Client: The target is the sulfur carrier protein ThiS.

Target sequence: MKLTVNGEALELDAGNLADLLAKLDYEGDWLATAVNGELVHREERSTHHLKEGDRIEILSPMQGG

Starting minibinder sequence: MDVEDVVREIKEKKLAKKHLKRLKSILQAMLNRVENADEARAKTIVKLGSALGEEATDFFDEIADFLQEAKNKEEIIKVIKKLIKAIKV

Co-folded model of the target and the binder:
């Protein structure tokens, strides 16, 4: 599927937001995420399904930005 | 409270050094993202930084409220840079 992550186009398959974070090698708990402008809390990421064209914003002070 | 009151509290070191380092890291990550973002993304990035900061300290609630009231991306950037400069760790 085609996603936008931090403003950049990306093509990969991820069933949910937690899966995406793992595939992008985000580790640990010190990160925050939003999908289409709305916060998705850590406990909701594994149940937040991703769709073609979703806009994901990831903020991680300790990892690759 | 306004941004100058927040800067003063940072300089008075009412927060432990570990929390100041976390605050600075969050602000720098926000700045890097916001400088290259459009207005909509900038507002989302502020929400993300606020979520991380509230876990670190209640003090960040005041910063978050101020950043969410900012008129535009340029004001967000200006405030973040001022806060980073005030943090000496």
């Amino acid at each position: 599927m085609k996603l936008t992550v931090n403003g950049e186009a990306l093509e990969l398959d991820a069933g949910n937001l937690a899966d995406l974070l793992a595939k992008l090698d985000y580790e640990g708990d010190w990160l925050a995420t939003a999908v289409n402008g709305e916060l998705v809390h850590r406990e909701e990421r594994s149940t937040h399904h991703l769709k073609e064209g979703d806009r994901i914003e990831i903020l991680s002070p300790m990892q690759g930005g | 409270m306004d941004v100058e009151d927040v800067v003063r509290e940072i300089k008075e070191k009412k927060l432990a050094k570990k929390h100041l380092k976390r605050l600075k890291s969050i602000l720098q990550a926000m700045l890097n993202r916001v400088e290259n973002a459009d207005e909509a993304r900038a507002k989302t990035i502020v929400k993300l930084g606020s979520a991380l900061g509230e876990e670190a300290t209640d003090f960040f609630d005041e910063i978050a409220d101020f950043l969410q009231e900012a008129k535009n991306k340029e004001e967000i950037i200006k405030v973040i840079k001022k806060l980073i400069k005030a943090i000496k760790v």

Consultant: All the structures and binding effects discussed here are predictions, and none is a measurement.

Client: What does I26G/L52Y do to the starting binder?

Consultant: Computed binding goes down sharply. In binder helix 2, glycine gives up Ile26's contact with target Trp30. In helix 3, Leu52 nestles among target Trp30, Leu31, Ala32, Leu59 and Pro61, whereas tyrosine keeps only Trp30 and Pro61. Both edits appear to weaken a hydrophobic patch, so neither takes the blame alone. The starting design remains the baseline.

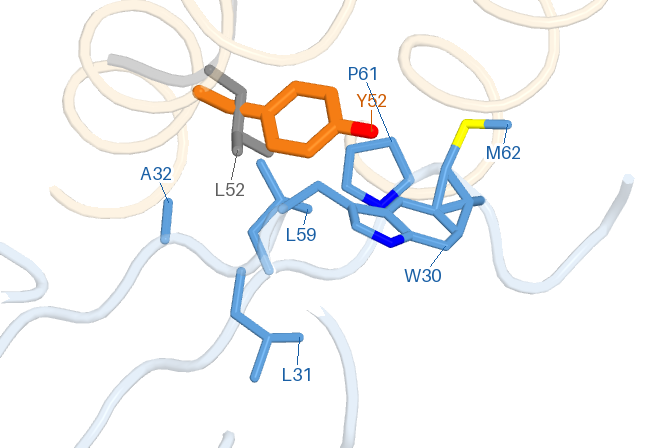
L52Y near target Trp30, Leu59 and Pro61, with the old side chain gray, the new one orange and target residues blue. Dashes in these pictures mark polar contacts in a single prediction; the discussion ignores those that don't recur across predictions.

Client: How does A51E/K81E compare?

Consultant: It ranks about the same and is not kept. Binder Ala51, in helix 3, touches target Leu39. The longer glutamate also reaches target Ala32 and hydrogen-bonds to His41, without a net benefit for the pair. Binder position 81, in helix 5, has no lasting target contact with either charge.

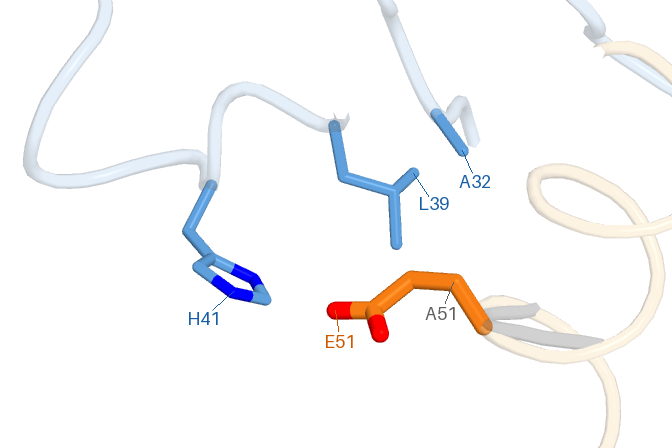
A51E beside target Ala32, Leu39 and His41.

Client: What about R22A/R41Q?

Consultant: Computed binding is essentially unchanged, so the baseline stays. Binder position 22, in helix 2, still touches target Trp30 as alanine. Binder Arg41, in helix 3, lies against target Asn6 and Gly7, hydrogen-bonds to the Asn6 backbone and forms a salt bridge with Glu57. Glutamine lets go of that loop but hydrogen-bonds to Glu57, which may be enough to compensate.

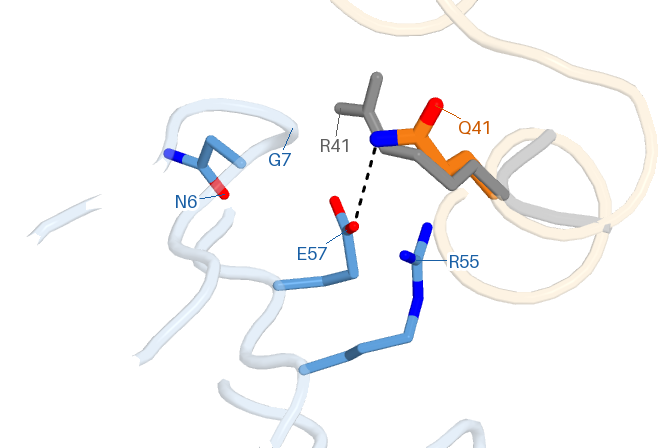
R41Q with target Asn6, Gly7, Arg55 and Glu57.

Client: And N36K/K78R?

Consultant: This design ranks higher and becomes the baseline. Neither binder position, 36 in helix 2 or 78 in helix 5, touches the target consistently before or after. Binder Arg33 gains a hydrogen bond to target Asn6, so the effect may be indirect, but the contacts do not show which edit matters.

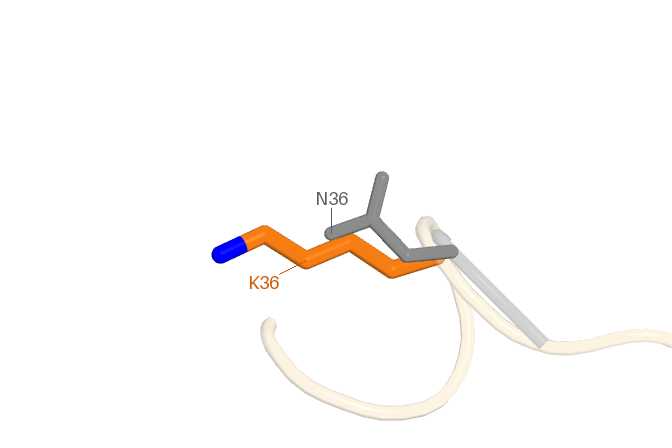
N36K, with no target residue close enough to draw.

Client: What happens with T44Y/K47E?

Consultant: The calculation strongly disfavors it. Both edits are in binder helix 3. Tyrosine retains Thr44's contact with target Glu57, reaches Gly37 and hydrogen-bonds to Arg55. However, binder Lys47 donates a hydrogen bond to the target Gly37 backbone, which glutamate cannot supply, and the new side chain only grazes target Leu39. That loss, the bulky tyrosine or both could be responsible.

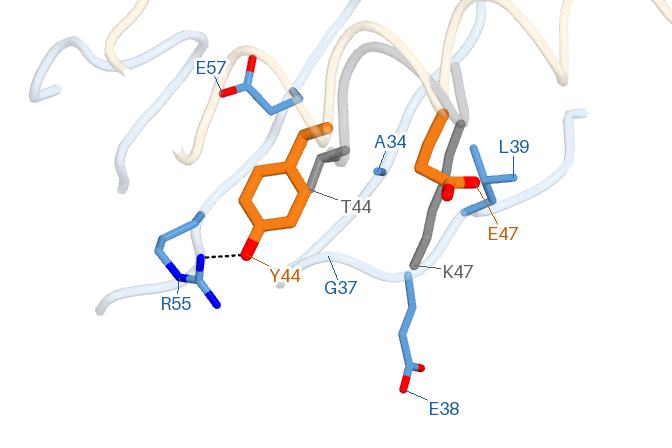
T44Y/K47E near target Gly37, Leu39, Arg55 and Glu57.

Client: Where does R33Y/A51G rank?

Consultant: Lower than the baseline. Binder Arg33, in helix 2, forms a salt bridge with target Glu57 and hydrogen-bonds to Asn6 and the backbones of Ile58 and Gly65. Tyrosine touches target Leu59 and keeps the Asn6 bond, but loses the other polar links. Glycine at binder position 51 also gives up target Leu39 and may loosen its helix.

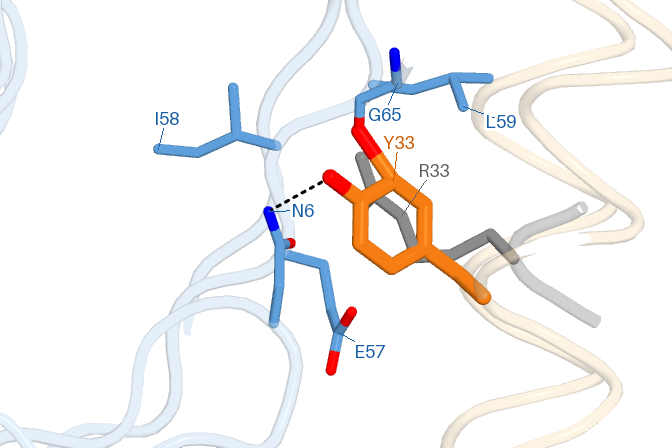
R33Y with target Asn6, Glu57, Ile58, Leu59 and Gly65.

Client: What is the result for R33Y/R41S?

Consultant: Computed binding drops a long way. Binder Tyr33 rests against target Asn6 and Leu59 without hydrogen bonds, while binder Ser41 bonds to target Arg55 and Glu57 but leaves Asn6 and Gly7. A new salt bridge from binder Asp38 to target Arg55 does not rescue the design. Removing both positive partners of target Glu57 is a plausible cause.

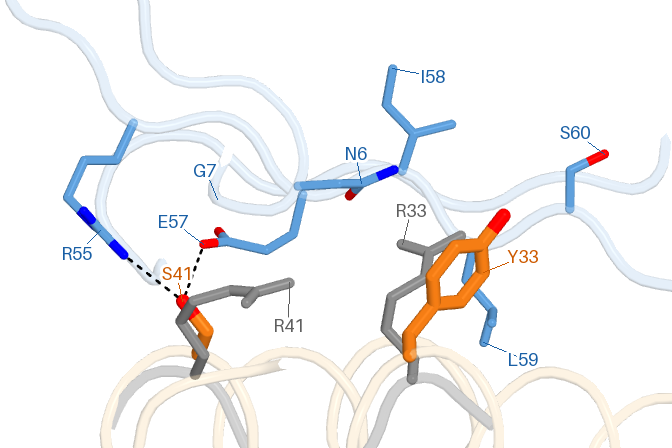
R33Y/R41S near target Asn6, Gly7, Arg55, Glu57 and Leu59.

Client: How does R33N/F66L fare?

Consultant: It comes out roughly level, and the baseline holds. The short binder Asn33 only brushes target Asn6 and Leu59, giving up arginine's polar network. Binder position 66, in helix 4, has no regular target contact as either residue. The contacts do not explain the even result, though one edit could be offsetting the other.

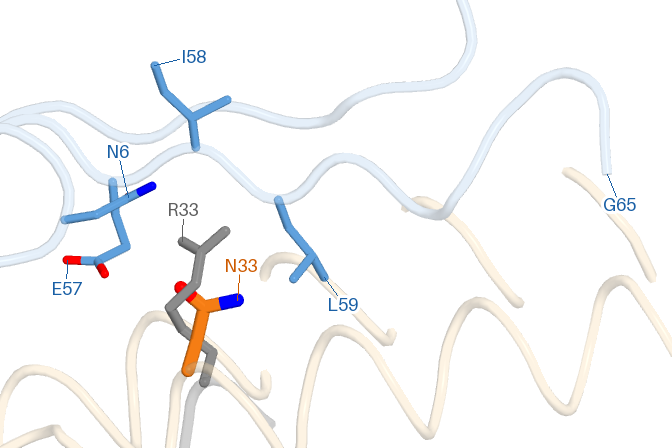
R33N beside target Asn6, Glu57, Ile58 and Leu59.

Client: What does the calculation make of R41Y/L52F?

Consultant: It ranks far lower. Binder Tyr41 leans on target Arg55, abandoning arginine's links to Asn6, Gly7 and Glu57. Binder Phe52 keeps the same neighbors as leucine, but elsewhere binder Arg33 loses its bond to target Ile58, and binder Thr44 and Ile45 part from target Glu57. Either ring might be disturbing how the helices sit.

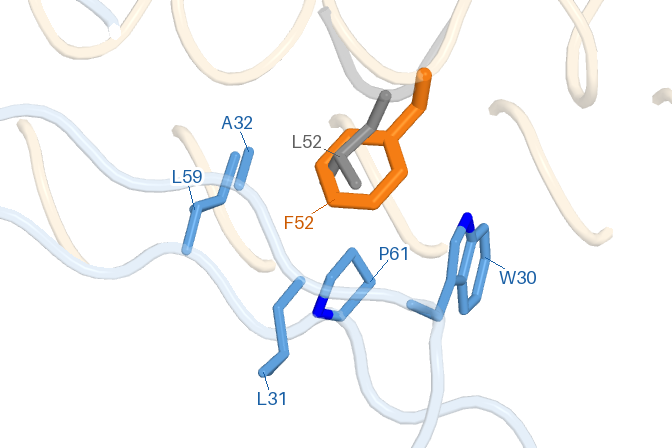
L52F among target Trp30, Leu31, Ala32, Leu59 and Pro61.

Client: And M30F by itself?

Consultant: Computed binding falls steeply. Binder position 30, in helix 2, only skims target Leu59 with either side chain. Yet binder Ser25, Ala29 and Ile45 lose their contacts with target Trp30, Leu59 and Glu57, respectively. This suggests that a rigid ring fits poorly in place of flexible methionine and shifts the surrounding interface.

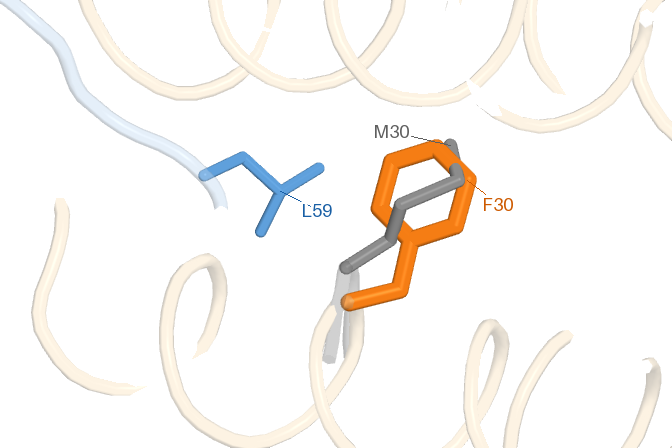
M30F next to target Leu59.

Client: What comes of A29I/A51R?

Consultant: The calculation disfavors it. Binder Ala29, in helix 2, fits against target Leu59 and Pro61, whereas the branched isoleucine keeps only Leu59. Binder Arg51 trades target Leu39 for Ala32, and binder Ser25 loses target Trp30. Position 29 may have room only for a small residue, though the pair does not isolate that.

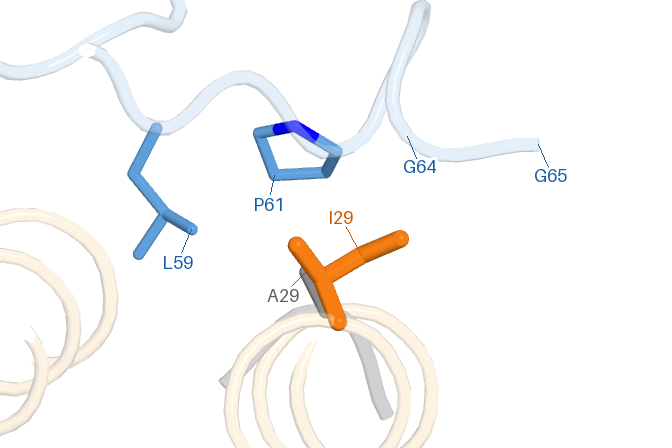
A29I near target Leu59, Pro61, Gly64 and Gly65.

Client: How about S25N/R33Y?

Consultant: Computed binding goes down. Binder Ser25, in helix 2, sits against target Trp30, while asparagine makes only glancing contact with Trp30 and Pro61. Binder Tyr33 again lies against target Asn6 and Leu59 without arginine's polar bonds. Every design with R33Y so far ranks lower, which casts suspicion on it, although it always comes with another edit.

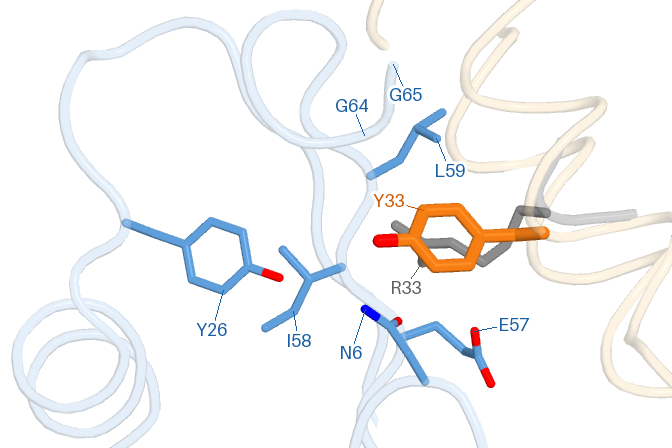
R33Y with target Asn6, Glu57, Ile58 and Leu59.

Client: What does A51W do?

Consultant: The ranking hardly moves, and the edit is not kept. Binder Trp51 retains target Leu39, adds Ala32 and His41, and hydrogen-bonds to that histidine. Meanwhile, binder Leu48 loses touch with target Ile58. There seems to be room for a large side chain here, but little reward for filling it.

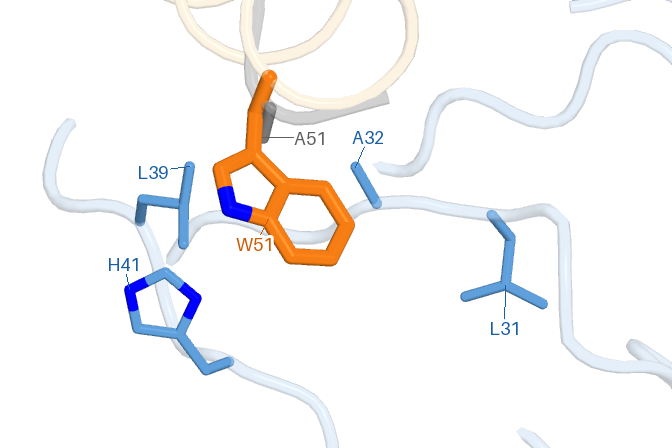
A51W beside target Leu31, Ala32, Leu39 and His41.

Client: And L48Q?

Consultant: That design ranks lower. Binder Leu48, in helix 3, spans the target strands carrying Ala32 to Ala34 and Glu57 to Leu59. Glutamine covers much of the same surface and hydrogen-bonds to the backbones of target Ala32 and Glu57. Those bonds probably fail to repay the cost of burying a polar amide in place of a hydrophobic group.

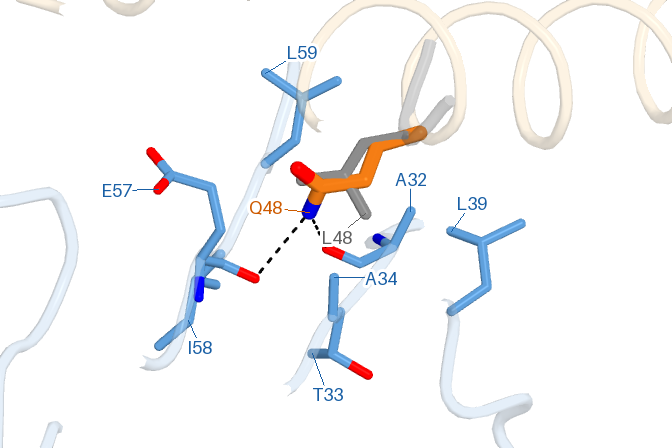
L48Q against target Ala32, Ala34, Leu39, Glu57 and Leu59.

Client: What about F66L alone?

Consultant: Computed binding goes up, and F66L joins N36K/K78R in the baseline. Binder position 66 still has no lasting target contact. Binder Thr44 gains target Gly37, while binder Ser25 and Ala29 lose target Trp30 and Leu59, respectively. These shifts do not clearly explain the gain, which might come from packing within the binder. The result also suggests that R33N cancels this benefit in the earlier pair.

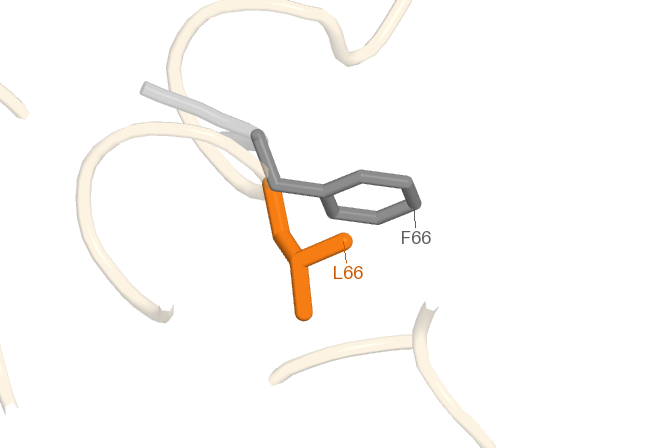
F66L, with no target residue near enough to show.

Client: How does I45L/A56V compare?

Consultant: The calculation favors it, so both edits are carried forward. In binder helix 3, Leu45 touches target Glu57 as isoleucine does, and Val56 just reaches target Trp30, where alanine has no regular contact. A better shape fit or leucine's greater preference for helices could contribute, but the contacts change little and neither edit is isolated.

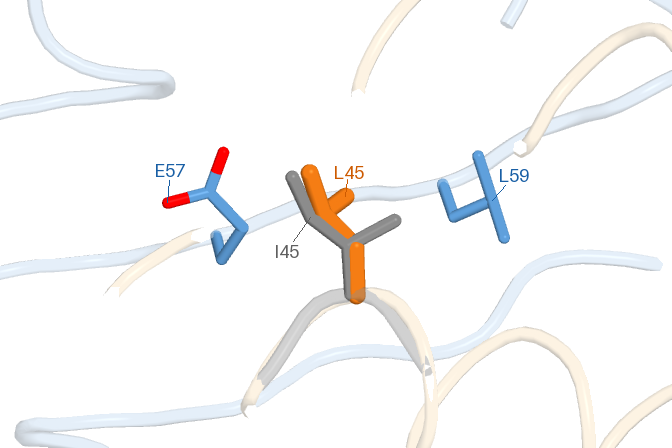
I45L near target Glu57 and Leu59.

Client: What happens with L48M/A51E?

Consultant: Computed binding stays about level, leaving the baseline in place. Binder Met48 covers the same target strands as leucine and adds Leu39, consistent with a site that accepts flexible hydrophobic chains. Binder Glu51 exchanges target Leu39 for a hydrogen bond to His41. Elsewhere, binder Arg41 loses target Gly7, and binder Thr44 and Leu45 lose target Glu57, so gains and losses may cancel.

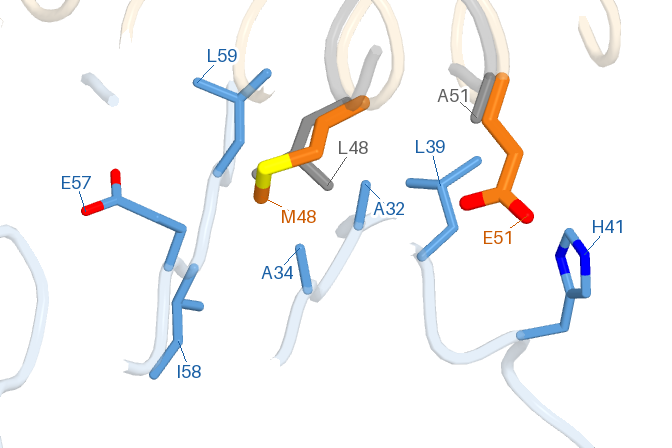
L48M/A51E with target Ala32, Leu39, His41, Glu57 and Leu59.

Client: And I10L/A51E?

Consultant: It is neither favored nor disfavored, and is not kept. Binder position 10, in helix 1, has no persistent target contact before or after. Binder Glu51 again swaps target Leu39 for the His41 hydrogen bond, apparently an even trade.

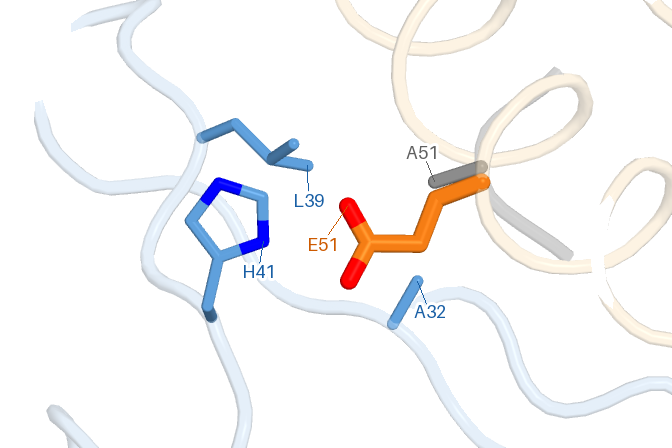
A51E near target Ala32, Leu39 and His41.

Client: What does A51E do alone?

Consultant: It ranks alongside the baseline, which stays. Here binder Glu51 keeps target Leu39, touches Ala32 and hydrogen-bonds to His41. Glutamate already interacts well with water, so exchanging water for histidine may bring little net gain.

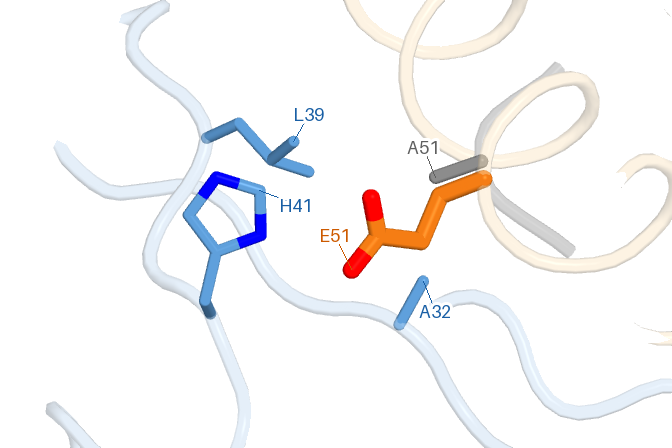
A51E with target Ala32, Leu39 and His41.

Client: Which design is best overall?

Consultant: The one carrying N36K/I45L/A56V/F66L/K78R. Its computed binding is far above that of the starting design, and its interface is predicted with confidence.

Final sequence: MDVEDVVREIKEKKLAKKHLKRLKSILQAMLNRVEKADEARAKTLVKLGSALGEEVTDFFDEIADLLQEAKNKEEIIRVIKKLIKAIKV

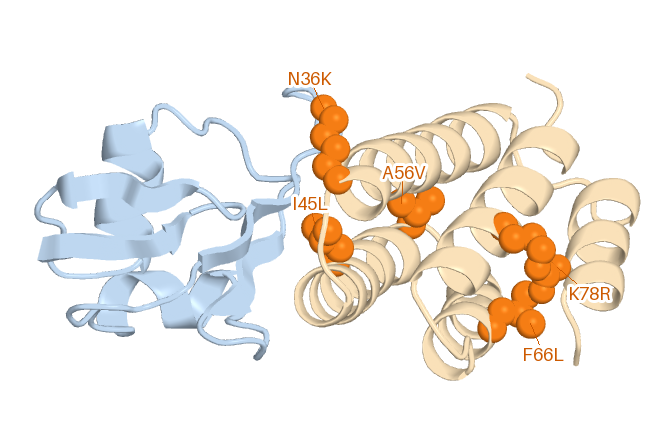
The final complex, with the target pale blue, the binder pale orange and side chains that differ from the start as orange spheres.

Client: So what does this target want from a binder?

Consultant: The predictions favor a hydrophobic center bordered by positive side chains. Binder Leu48 covers the target strands around Ala32 and Leu59, with methionine apparently tolerated. Binder Leu52, Ile26 and the small Ala29 meet the patch around target Trp30 and Pro61.

Around that center, binder Arg33 and Arg41 pair with target Glu57 and bond to the target backbone, although glutamine seems acceptable at 41. Binder Thr44 and Leu45 also rest against target Glu57, binder Lys47 bonds to the target Gly37 backbone, and binder Glu55 forms a salt bridge with target Arg42. Binder position 51 accepts alanine, glutamate or tryptophan about equally. Away from the interface, the calculation favors binder Leu66 and the Lys36/Arg78 pair.

The clearest edits to avoid are M30F and L48Q, each disfavored alone. Paired edits also argue, less certainly, against removing both arginines at 33 and 41, reversing the charge at 47, enlarging 29, placing glycine at 26 or 51, or putting aromatic rings at 33, 41, 44 or 52.